Target, a ferredoxin from Actinomycetes: MTSVTVDPGRCTAYGICVGIHPDVFSIPAGSPVAVVTRDVLTDDDLEDVQEAIRACPAQALTLVED

Starting antibody Fv: VH: EVQLVQSGAEVKKPGESLKISCKGSGYTYKYLLIGWVRQMPGKGLEWMGIILLMSGYARYSPSFQGQVTISADKSITTAYLQWSSLKASDTAMYYCARFEREGRGIVPGLWGQGTLVTVSS VL: DIVMTQTPLSSPVTLGQPASISCRSSQSIVNGYGDNMLSWLQQRPGQPPRLLIYEASNRFSGVPDRFSGSGAGTDFTLKISRVEAEDVGVYYCMQDRNGPYTFGGGTKVEIK

Structure prediction before any mutation:
Amino acid sequence: MTSVTVDPGRCTAYGICVGIHPDVFSIPAGSPVAVVTRDVLTDDDLEDVQEAIRACPAQALTLVED
Amino acid sequence: EVQLVQSGAEVKKPGESLKISCKGSGYTYKYLLIGWVRQMPGKGLEWMGIILLMSGYARYSPSFQGQVTISADKSITTAYLQWSSLKASDTAMYYCARFEREGRGIVPGLWGQGTLVTVSS
Amino acid sequence: DIVMTQTPLSSPVTLGQPASISCRSSQSIVNGYGDNMLSWLQQRPGQPPRLLIYEASNRFSGVPDRFSGSGAGTDFTLKISRVEAEDVGVYYCMQDRNGPYTFGGGTKVEIK
Repeated sequence: MTSVTVDPGRCTAYGICVGIHPDVFSIPAGSPVAVVTRDVLTDDDLEDVQEAIRACPAQALTLVED
Repeated sequence: EVQLVQSGAEVKKPGESLKISCKGSGYTYKYLLIGWVRQMPGKGLEWMGIILLMSGYARYSPSFQGQVTISADKSITTAYLQWSSLKASDTAMYYCARFEREGRGIVPGLWGQGTLVTVSS
Repeated sequence: DIVMTQTPLSSPVTLGQPASISCRSSQSIVNGYGDNMLSWLQQRPGQPPRLLIYEASNRFSGVPDRFSGSGAGTDFTLKISRVEAEDVGVYYCMQDRNGPYTFGGGTKVEIK
């Protein structure tokens, strides 16, 4: 079971992650940071989420396995 | 040589539409972020918004949300700033800036030459 | 919105003398790494802005070492150790800790 988290202390909300995977990441109106909108990632999500992790300038995104 | 080249100066009347451009040349990074900045005559700088060129995903500063459209054509490495109906108060210099990765962040390390927009009857 | 307040508004300086520009943010602009999300820009007359300093104290590529930045949290300073004629212009601080990203009102440096 794989998920992704956004560290709100690191995220500056430039929006690269939303641009890469808008089904997983969002920046709602009034939010200073990106949020995750999909609780559990599917196998089809993983390639783009890993790309978003690599592309994040603040390195604010982390995969979580359990 | 890496550059941002903006479209030329514009003289318009209130109510007219306008689309100005910011074209990157030289090497381009896949996750290219372009920001737009307004400078009203004799005034300081204001961020209007930013766009990720690869996806067209744009974010706006609140005072510009709904006032302008920021868009992109990634195939020619170009960002656009567009008004559907200009006002005299839109008279300003408009700059684009490219964000570059530095340390754990990104910074506006490259700036276009500016596009002067004059809106008068 | 994070308000960035610059002082002074105008700084007339004798050639070869130091200049010091202050920027204060309305709240902390430190990220979770402890980085100060503060940049300094220079705008020479008739030119676009140019990045000088990022993360409060790091000189951007090609910026002369007479420019230095310091400060933390909410209080930041740009110093020019010996002002040259080409340093005339308006200097802006900028935060990118929180959207919307904001600039200070600018400080004009001029030769007296």

The site was made mostly of target loops, especially P8 to G15 and P57 to Q59, with helices supplying I16, V18, G19, I20, E51 and A55. Antibody residues are marked VH or VL, and numbering runs sequentially along each chain instead of following an antibody scheme. The structures and the changes in binding were all computed, and none was checked by experiment.

In the starting model, target Y14 lay between the antibody chains, against VH L33, I50, F99 and I106 and VL D96 and Y101. CDR-H1 and CDR-H2 covered the largely nonpolar stretch from target G15 to I20, and VH K30 formed a salt bridge with target E51. CDR-H3 reached target P57, while CDR-L1 and CDR-L3 hydrogen-bonded to the backbone of the target loops. Each mutant was compared with the parent sequence, meaning the best design at that point.

## VH I106V

Replacing isoleucine with valine at VH 106, in CDR-H3, was predicted to be beneficial. The isoleucine had rested against target Y14 and P57, and the valine kept the same partners, so the contacts did not explain the gain. Both side chains are hydrophobic and beta-branched, and valine, one carbon smaller, may have fitted more easily against those rings. This mutant became the parent sequence.

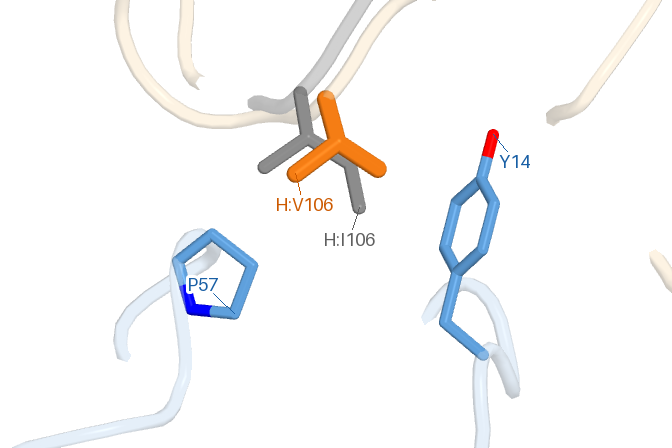
VH I106V beside target Y14 and P57, with the old side chain in gray, the new one in orange and target residues in blue. Throughout, dashed lines are the polar contacts of just the one model drawn; the description keeps to bonds found in a majority of the models.

## VL Y33K

With Y33K in CDR-L1, the antibody was less likely to bind, by the model. In the parent sequence, VL Y33 lay against target R10 and A58 and hydrogen-bonded to the A58 backbone. The mutant could not be placed reliably, leaving the lysine's contacts unknown. A positive charge next to target R10 was a plausible source of trouble, and the tyrosine stayed.

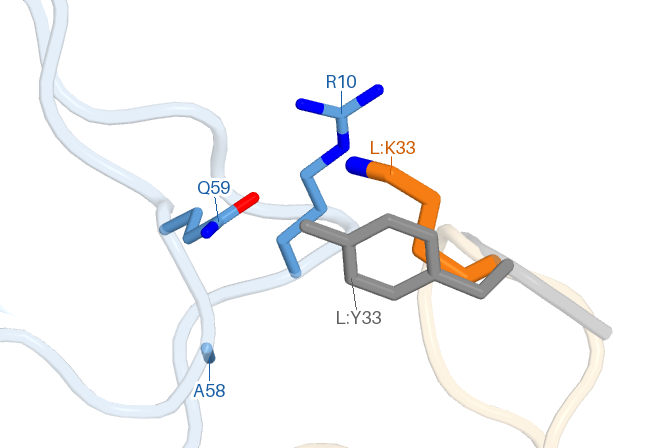
VL Y33K laid onto the parent's pose, with target R10, A58 and Q59.

## VH L52I

The CDR-H2 replacement L52I was predicted to be deleterious. VH L52 had sat against target I16 and G19 on the helix, and the model gave no trustworthy arrangement for the isoleucine mutant. The two residues match in size and are similarly hydrophobic, which suggested a problem of shape: isoleucine branches closer to the backbone and may have lain less comfortably on this surface. Leucine was retained.

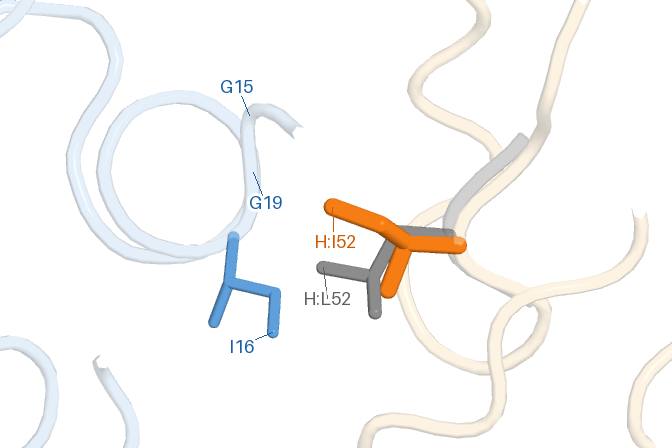
VH L52I with target G15, I16 and G19.

## VH R104Y

R104Y, in CDR-H3, came out neutral in the prediction. VH R104 had only grazed target P57 and A58, whereas the tyrosine settled against target Q59. Elsewhere, VH V106 gained a backbone hydrogen bond to target Y14, but VH L33, I50 and F99 lost their packing against that residue. The gains and losses may have roughly cancelled, so that a new contact at the replaced position brought no net advantage. The parent sequence was unchanged.

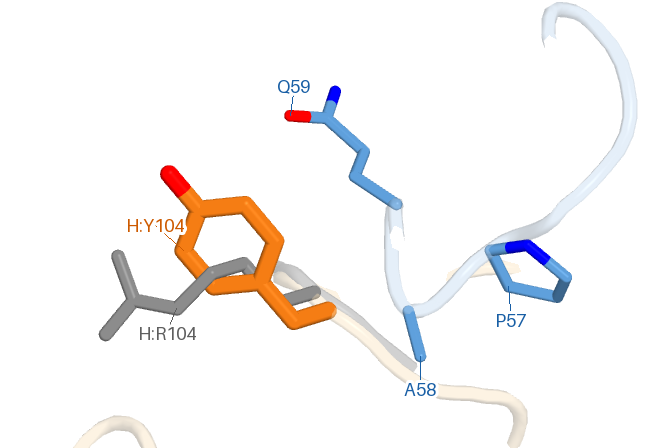
VH R104Y near target P57, A58 and Q59.

## VL M37E

By the model, M37E in CDR-L1 left the antibody about as likely to bind as before. VL M37 made only glancing contact with target T12, and so did the glutamate. With so little of the side chain engaged, the new charge presumably found neither a useful partner nor much of a burial penalty. The replacement was not carried forward.

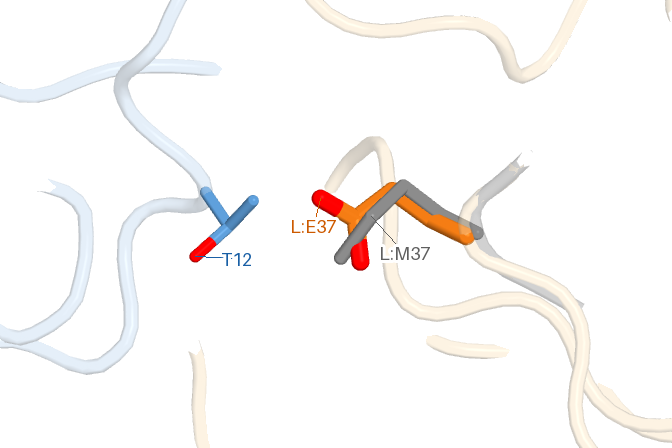
VL M37E next to target T12.

## VH R101S

Shortening VH R101 to serine, in CDR-H3, was predicted to be neutral. In the parent sequence the arginine leaned on target P57, while the serine had no consistent contact with the target. The arginine therefore seemed to contribute little overall, perhaps because its packing barely repaid the cost of ordering a long, charged side chain. The serine was not adopted.

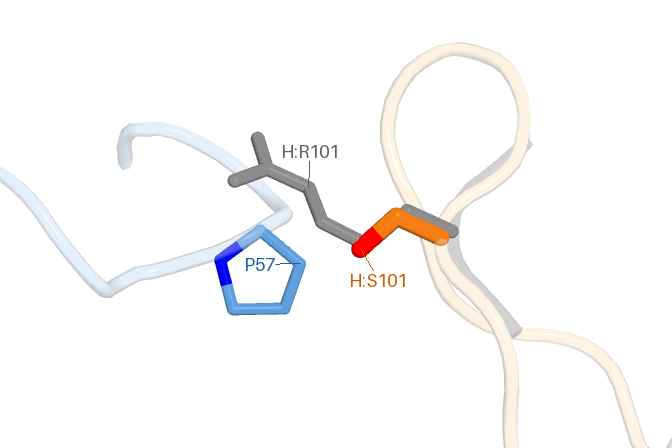
VH R101S beside target P57.

## VH S55L

S55L in CDR-H2 made binding much less likely, by the model. VH S55 had fitted against target G19, and no dependable complex emerged with leucine in its place. A glycine lets a partner come very close to the helix backbone, so the likeliest reading was that leucine needed more room than this close approach allowed. Serine remained.

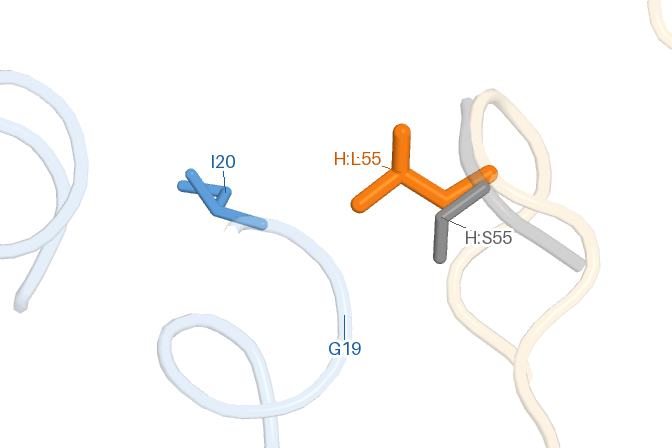
VH S55L superimposed on the parent's pose, with target G19 and I20.

## VH R59I

The prediction for R59I, in CDR-H2, was strongly deleterious. VH R59 had hydrogen-bonded to the backbone of target A13 and packed against target A13 and I27. The mutant's position on the target was uncertain. Arginine offers a long aliphatic stem for packing and a polar tip for a backbone carbonyl, whereas isoleucine is shorter and has no side-chain donor. Either difference could have mattered, and the arginine was kept.

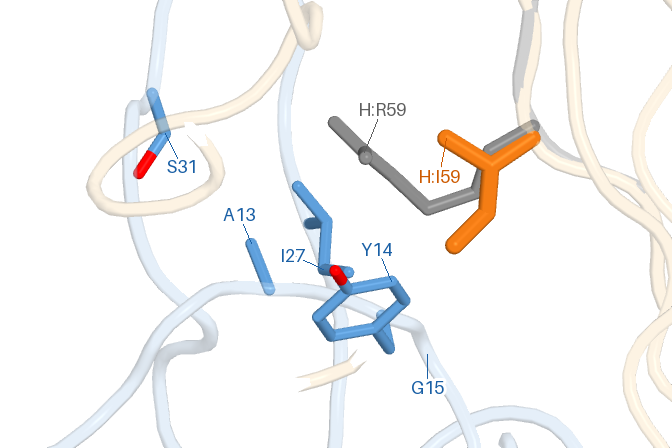
VH R59I laid onto the parent's pose, among target A13, Y14, G15, I27 and S31.

## VH Y31M

Methionine in place of VH Y31, in CDR-H1, was predicted to be highly deleterious. The tyrosine had bridged the target's helices, contacting I16, I20, E51 and A55 and hydrogen-bonding to E51. The model did not settle on a binding mode for the mutant. Methionine is hydrophobic too, but it probably could not stand in for a broad, rigid ring whose hydroxyl can pair with a carboxylate. The parent sequence stood.

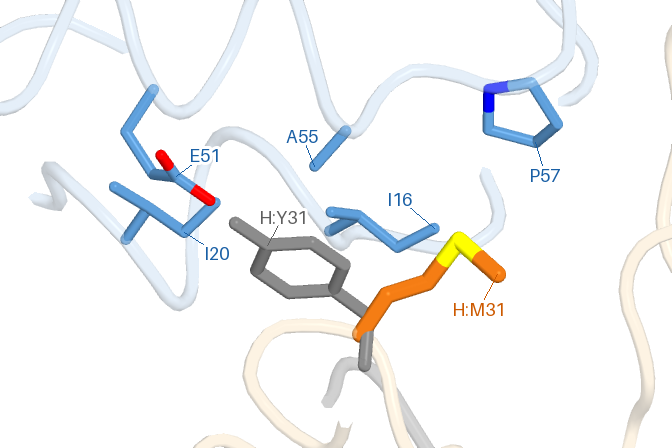
VH Y31M with target I16, I20, E51, A55 and P57.

## VL Y33V

The CDR-L1 mutant Y33V was less likely to bind, according to the model. Valine still touched target R10 but lost the tyrosine's packing on target A58 and the hydrogen bond to its backbone. VH V106 gained a backbone hydrogen bond to target Y14, while VH R104 came close to the like-charged target R10. Taken with the lysine result, this suggested that VL 33 suited an uncharged side chain able to hydrogen-bond, although repulsion between the arginines may also have contributed. Valine was not taken up.

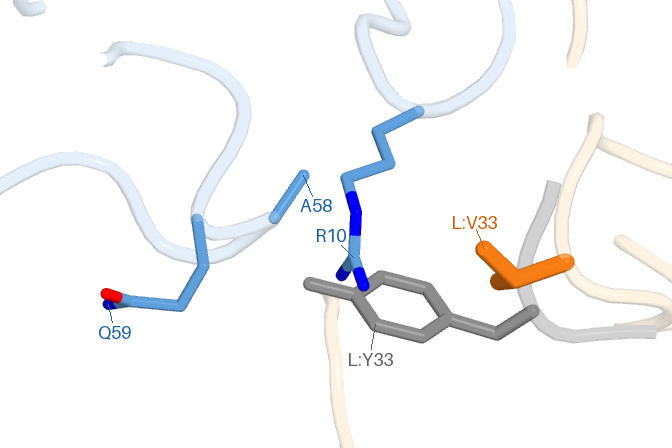
VL Y33V beside target R10, A58 and Q59.

## VH R101Y

Tyrosine in place of VH R101, in CDR-H3, was predicted to be beneficial. It preserved the arginine's contact with target P57 and added both packing on target A55 and a hydrogen bond to the A55 backbone. Aromatic rings sit well against proline, and these small nonpolar residues offered no charge for an arginine to pair with. Because serine had been neutral, the gain probably came from the new contacts more than from removing the charge. The parent sequence now carried VH R101Y alongside VH I106V.

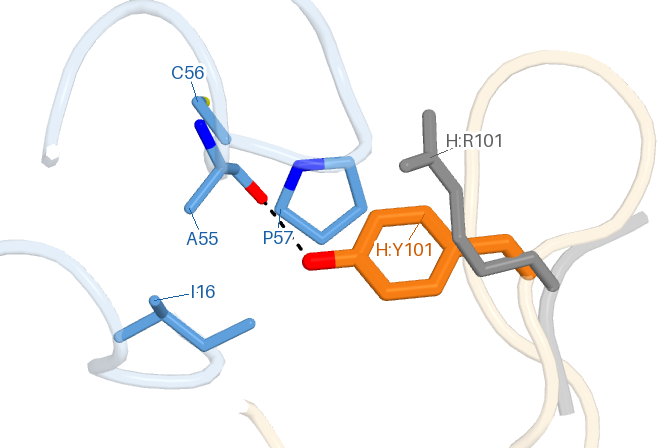
VH R101Y with target I16, A55, C56 and P57.

## VH Y101K

Changing that tyrosine to lysine, Y101K, was deleterious in the prediction. VH K101 still reached target P57, but the packing and hydrogen bond at target A55 were gone, leaving the same pattern as the earlier arginine. This supported the inference that touching P57 alone was worth little here and that the tyrosine's advantage lay in also engaging A55. VH Y101 was retained.

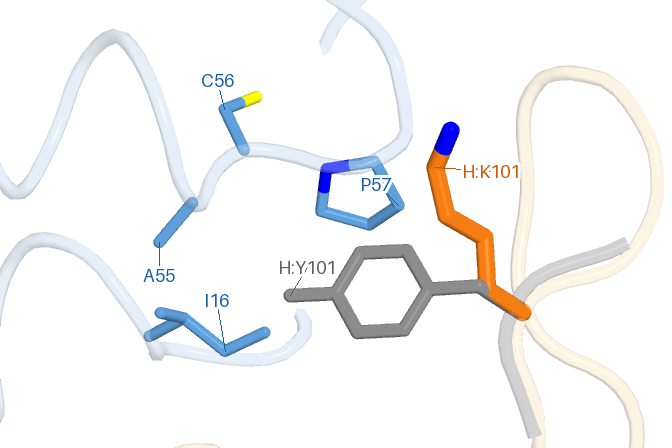
VH Y101K with target I16, A55, C56 and P57.

## VL N31T

N31T in CDR-L1 made the antibody more likely to bind, by the model. VL N31 had only brushed target G9, and the threonine was in similarly light contact with target G9, R10 and T12. The clearer change was at nearby VL Y33, which gained a hydrogen bond to target R10 and packing on target Q59 while giving up its bond to the target A58 backbone. The benefit may thus have been indirect, with the beta-branched threonine adjusting how the loop sat. VL N31T joined the parent sequence.

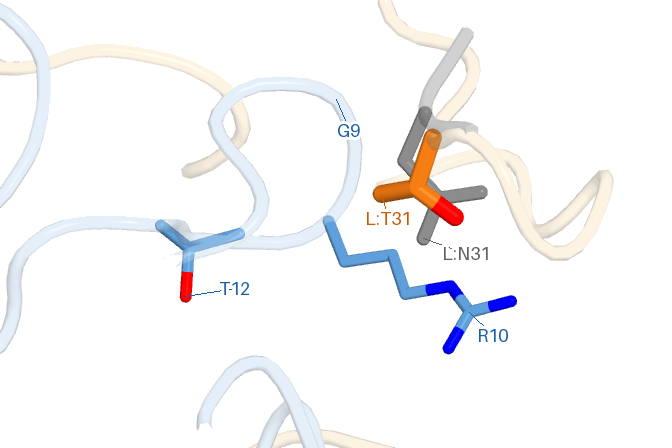
VL N31T near target G9, R10 and T12.

## VH G105R

A large deleterious effect was predicted for G105R in CDR-H3. VH G105 had formed a backbone-to-backbone hydrogen bond with target P57, whereas the arginine merely skimmed that residue. VH Y101 also lost its packing on target A55 and P57. Glycine probably permitted a close approach or loop conformation that arginine could not match, so the disturbance spread along the loop. The glycine stayed.

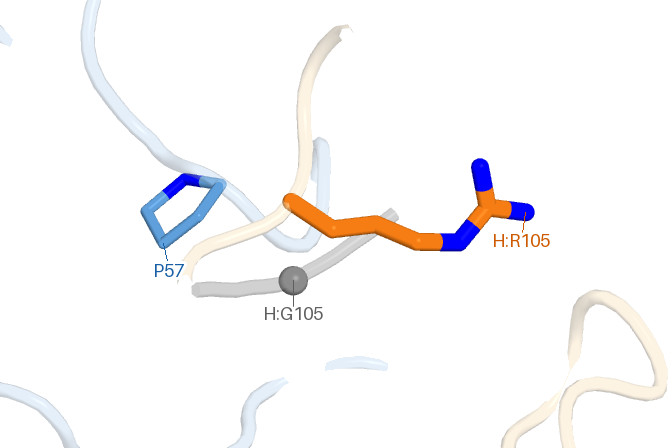
VH G105R next to target P57.

## VL Y33N

Asparagine in place of VL Y33, in CDR-L1, was predicted to be neutral. It kept the tyrosine's hydrogen bond and packing with target R10, lost the contact with target Q59, and hydrogen-bonded to the target A58 backbone. The ring therefore seemed dispensable when an uncharged polar group remained, which neither lysine nor valine had offered. Those mutants lacked VL N31T, however, so the comparison was imperfect. The parent sequence kept its tyrosine.

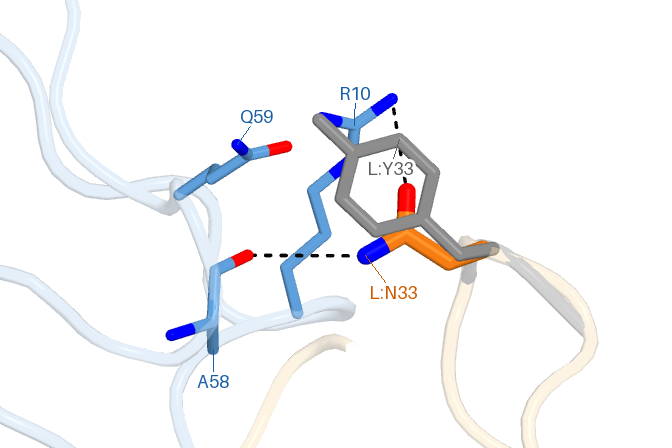
VL Y33N beside target R10, A58 and Q59.

## VH Y57D

The CDR-H2 mutant Y57D was far less likely to bind, by the model. VH Y57 had covered target G15, V18 and G19, a patch where the glycines leave room for a flat ring. No reliable placement was found for the mutant. Aspartate would presumably have covered little of this patch while bringing an unpaired charge to a nonpolar surface, and it was not carried forward.

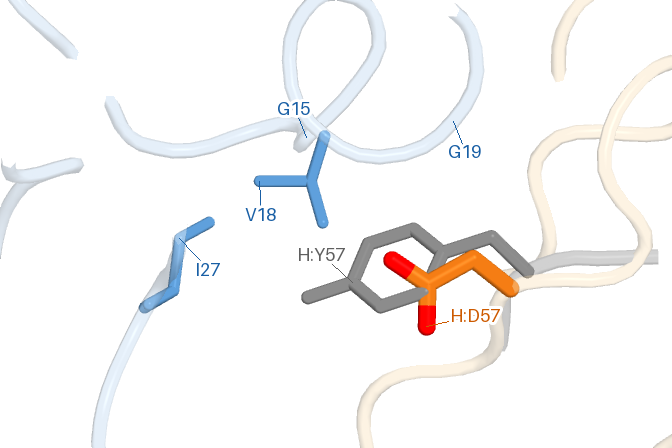
VH Y57D overlaid on the parent's pose, with target G15, V18, G19 and I27.

## The resulting design

The best design overall combined VH I106V, VH R101Y and VL N31T. It was predicted to be far more likely to bind than the starting antibody, although its interface was modelled with only moderate confidence.

Final antibody Fv: VH: EVQLVQSGAEVKKPGESLKISCKGSGYTYKYLLIGWVRQMPGKGLEWMGIILLMSGYARYSPSFQGQVTISADKSITTAYLQWSSLKASDTAMYYCARFEYEGRGVVPGLWGQGTLVTVSS VL: DIVMTQTPLSSPVTLGQPASISCRSSQSIVTGYGDNMLSWLQQRPGQPPRLLIYEASNRFSGVPDRFSGSGAGTDFTLKISRVEAEDVGVYYCMQDRNGPYTFGGGTKVEIK

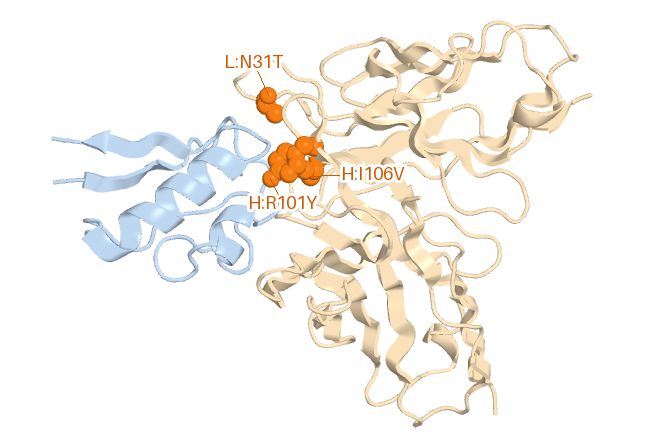
The whole final complex, with the target in pale blue, the antibody in pale orange and the side chains changed by VH I106V, VH R101Y and VL N31T as orange spheres.

## What the predictions favored

Over the target's helices and the adjoining loops, the predictions favored closely matched shapes: tyrosine at VH 31 to span I16, I20 and A55 and bond to E51, leucine at VH 52, a small residue at VH 55 opposite G19, a ring at VH 57, and arginine at VH 59 to reach the A13 backbone. Around target P57, they favored tyrosine at VH 101, glycine at VH 105 and valine at VH 106. Near target R10, they preferred threonine at VL 31 and an uncharged hydrogen-bonding residue, tyrosine or asparagine, at VL 33.

The modelled interface also rested on the enclosure of target Y14 by VH L33, I50 and F99 and VL D96 and Y101, on hydrogen bonds from VL G32 and R97 to the target backbone, and on the salt bridge from VH K30 to target E51, though none of these positions was varied. VH 104 and VL 37 each tolerated the one replacement tried.

The predictions argued against bulk at VH 55 or 105, beta-branching at VH 52, a negative charge at VH 57, and lysine or valine at VL 33. They also disfavored giving up the side chains at VH 31, 59 and 101, each of which both packed against the target and hydrogen-bonded to it.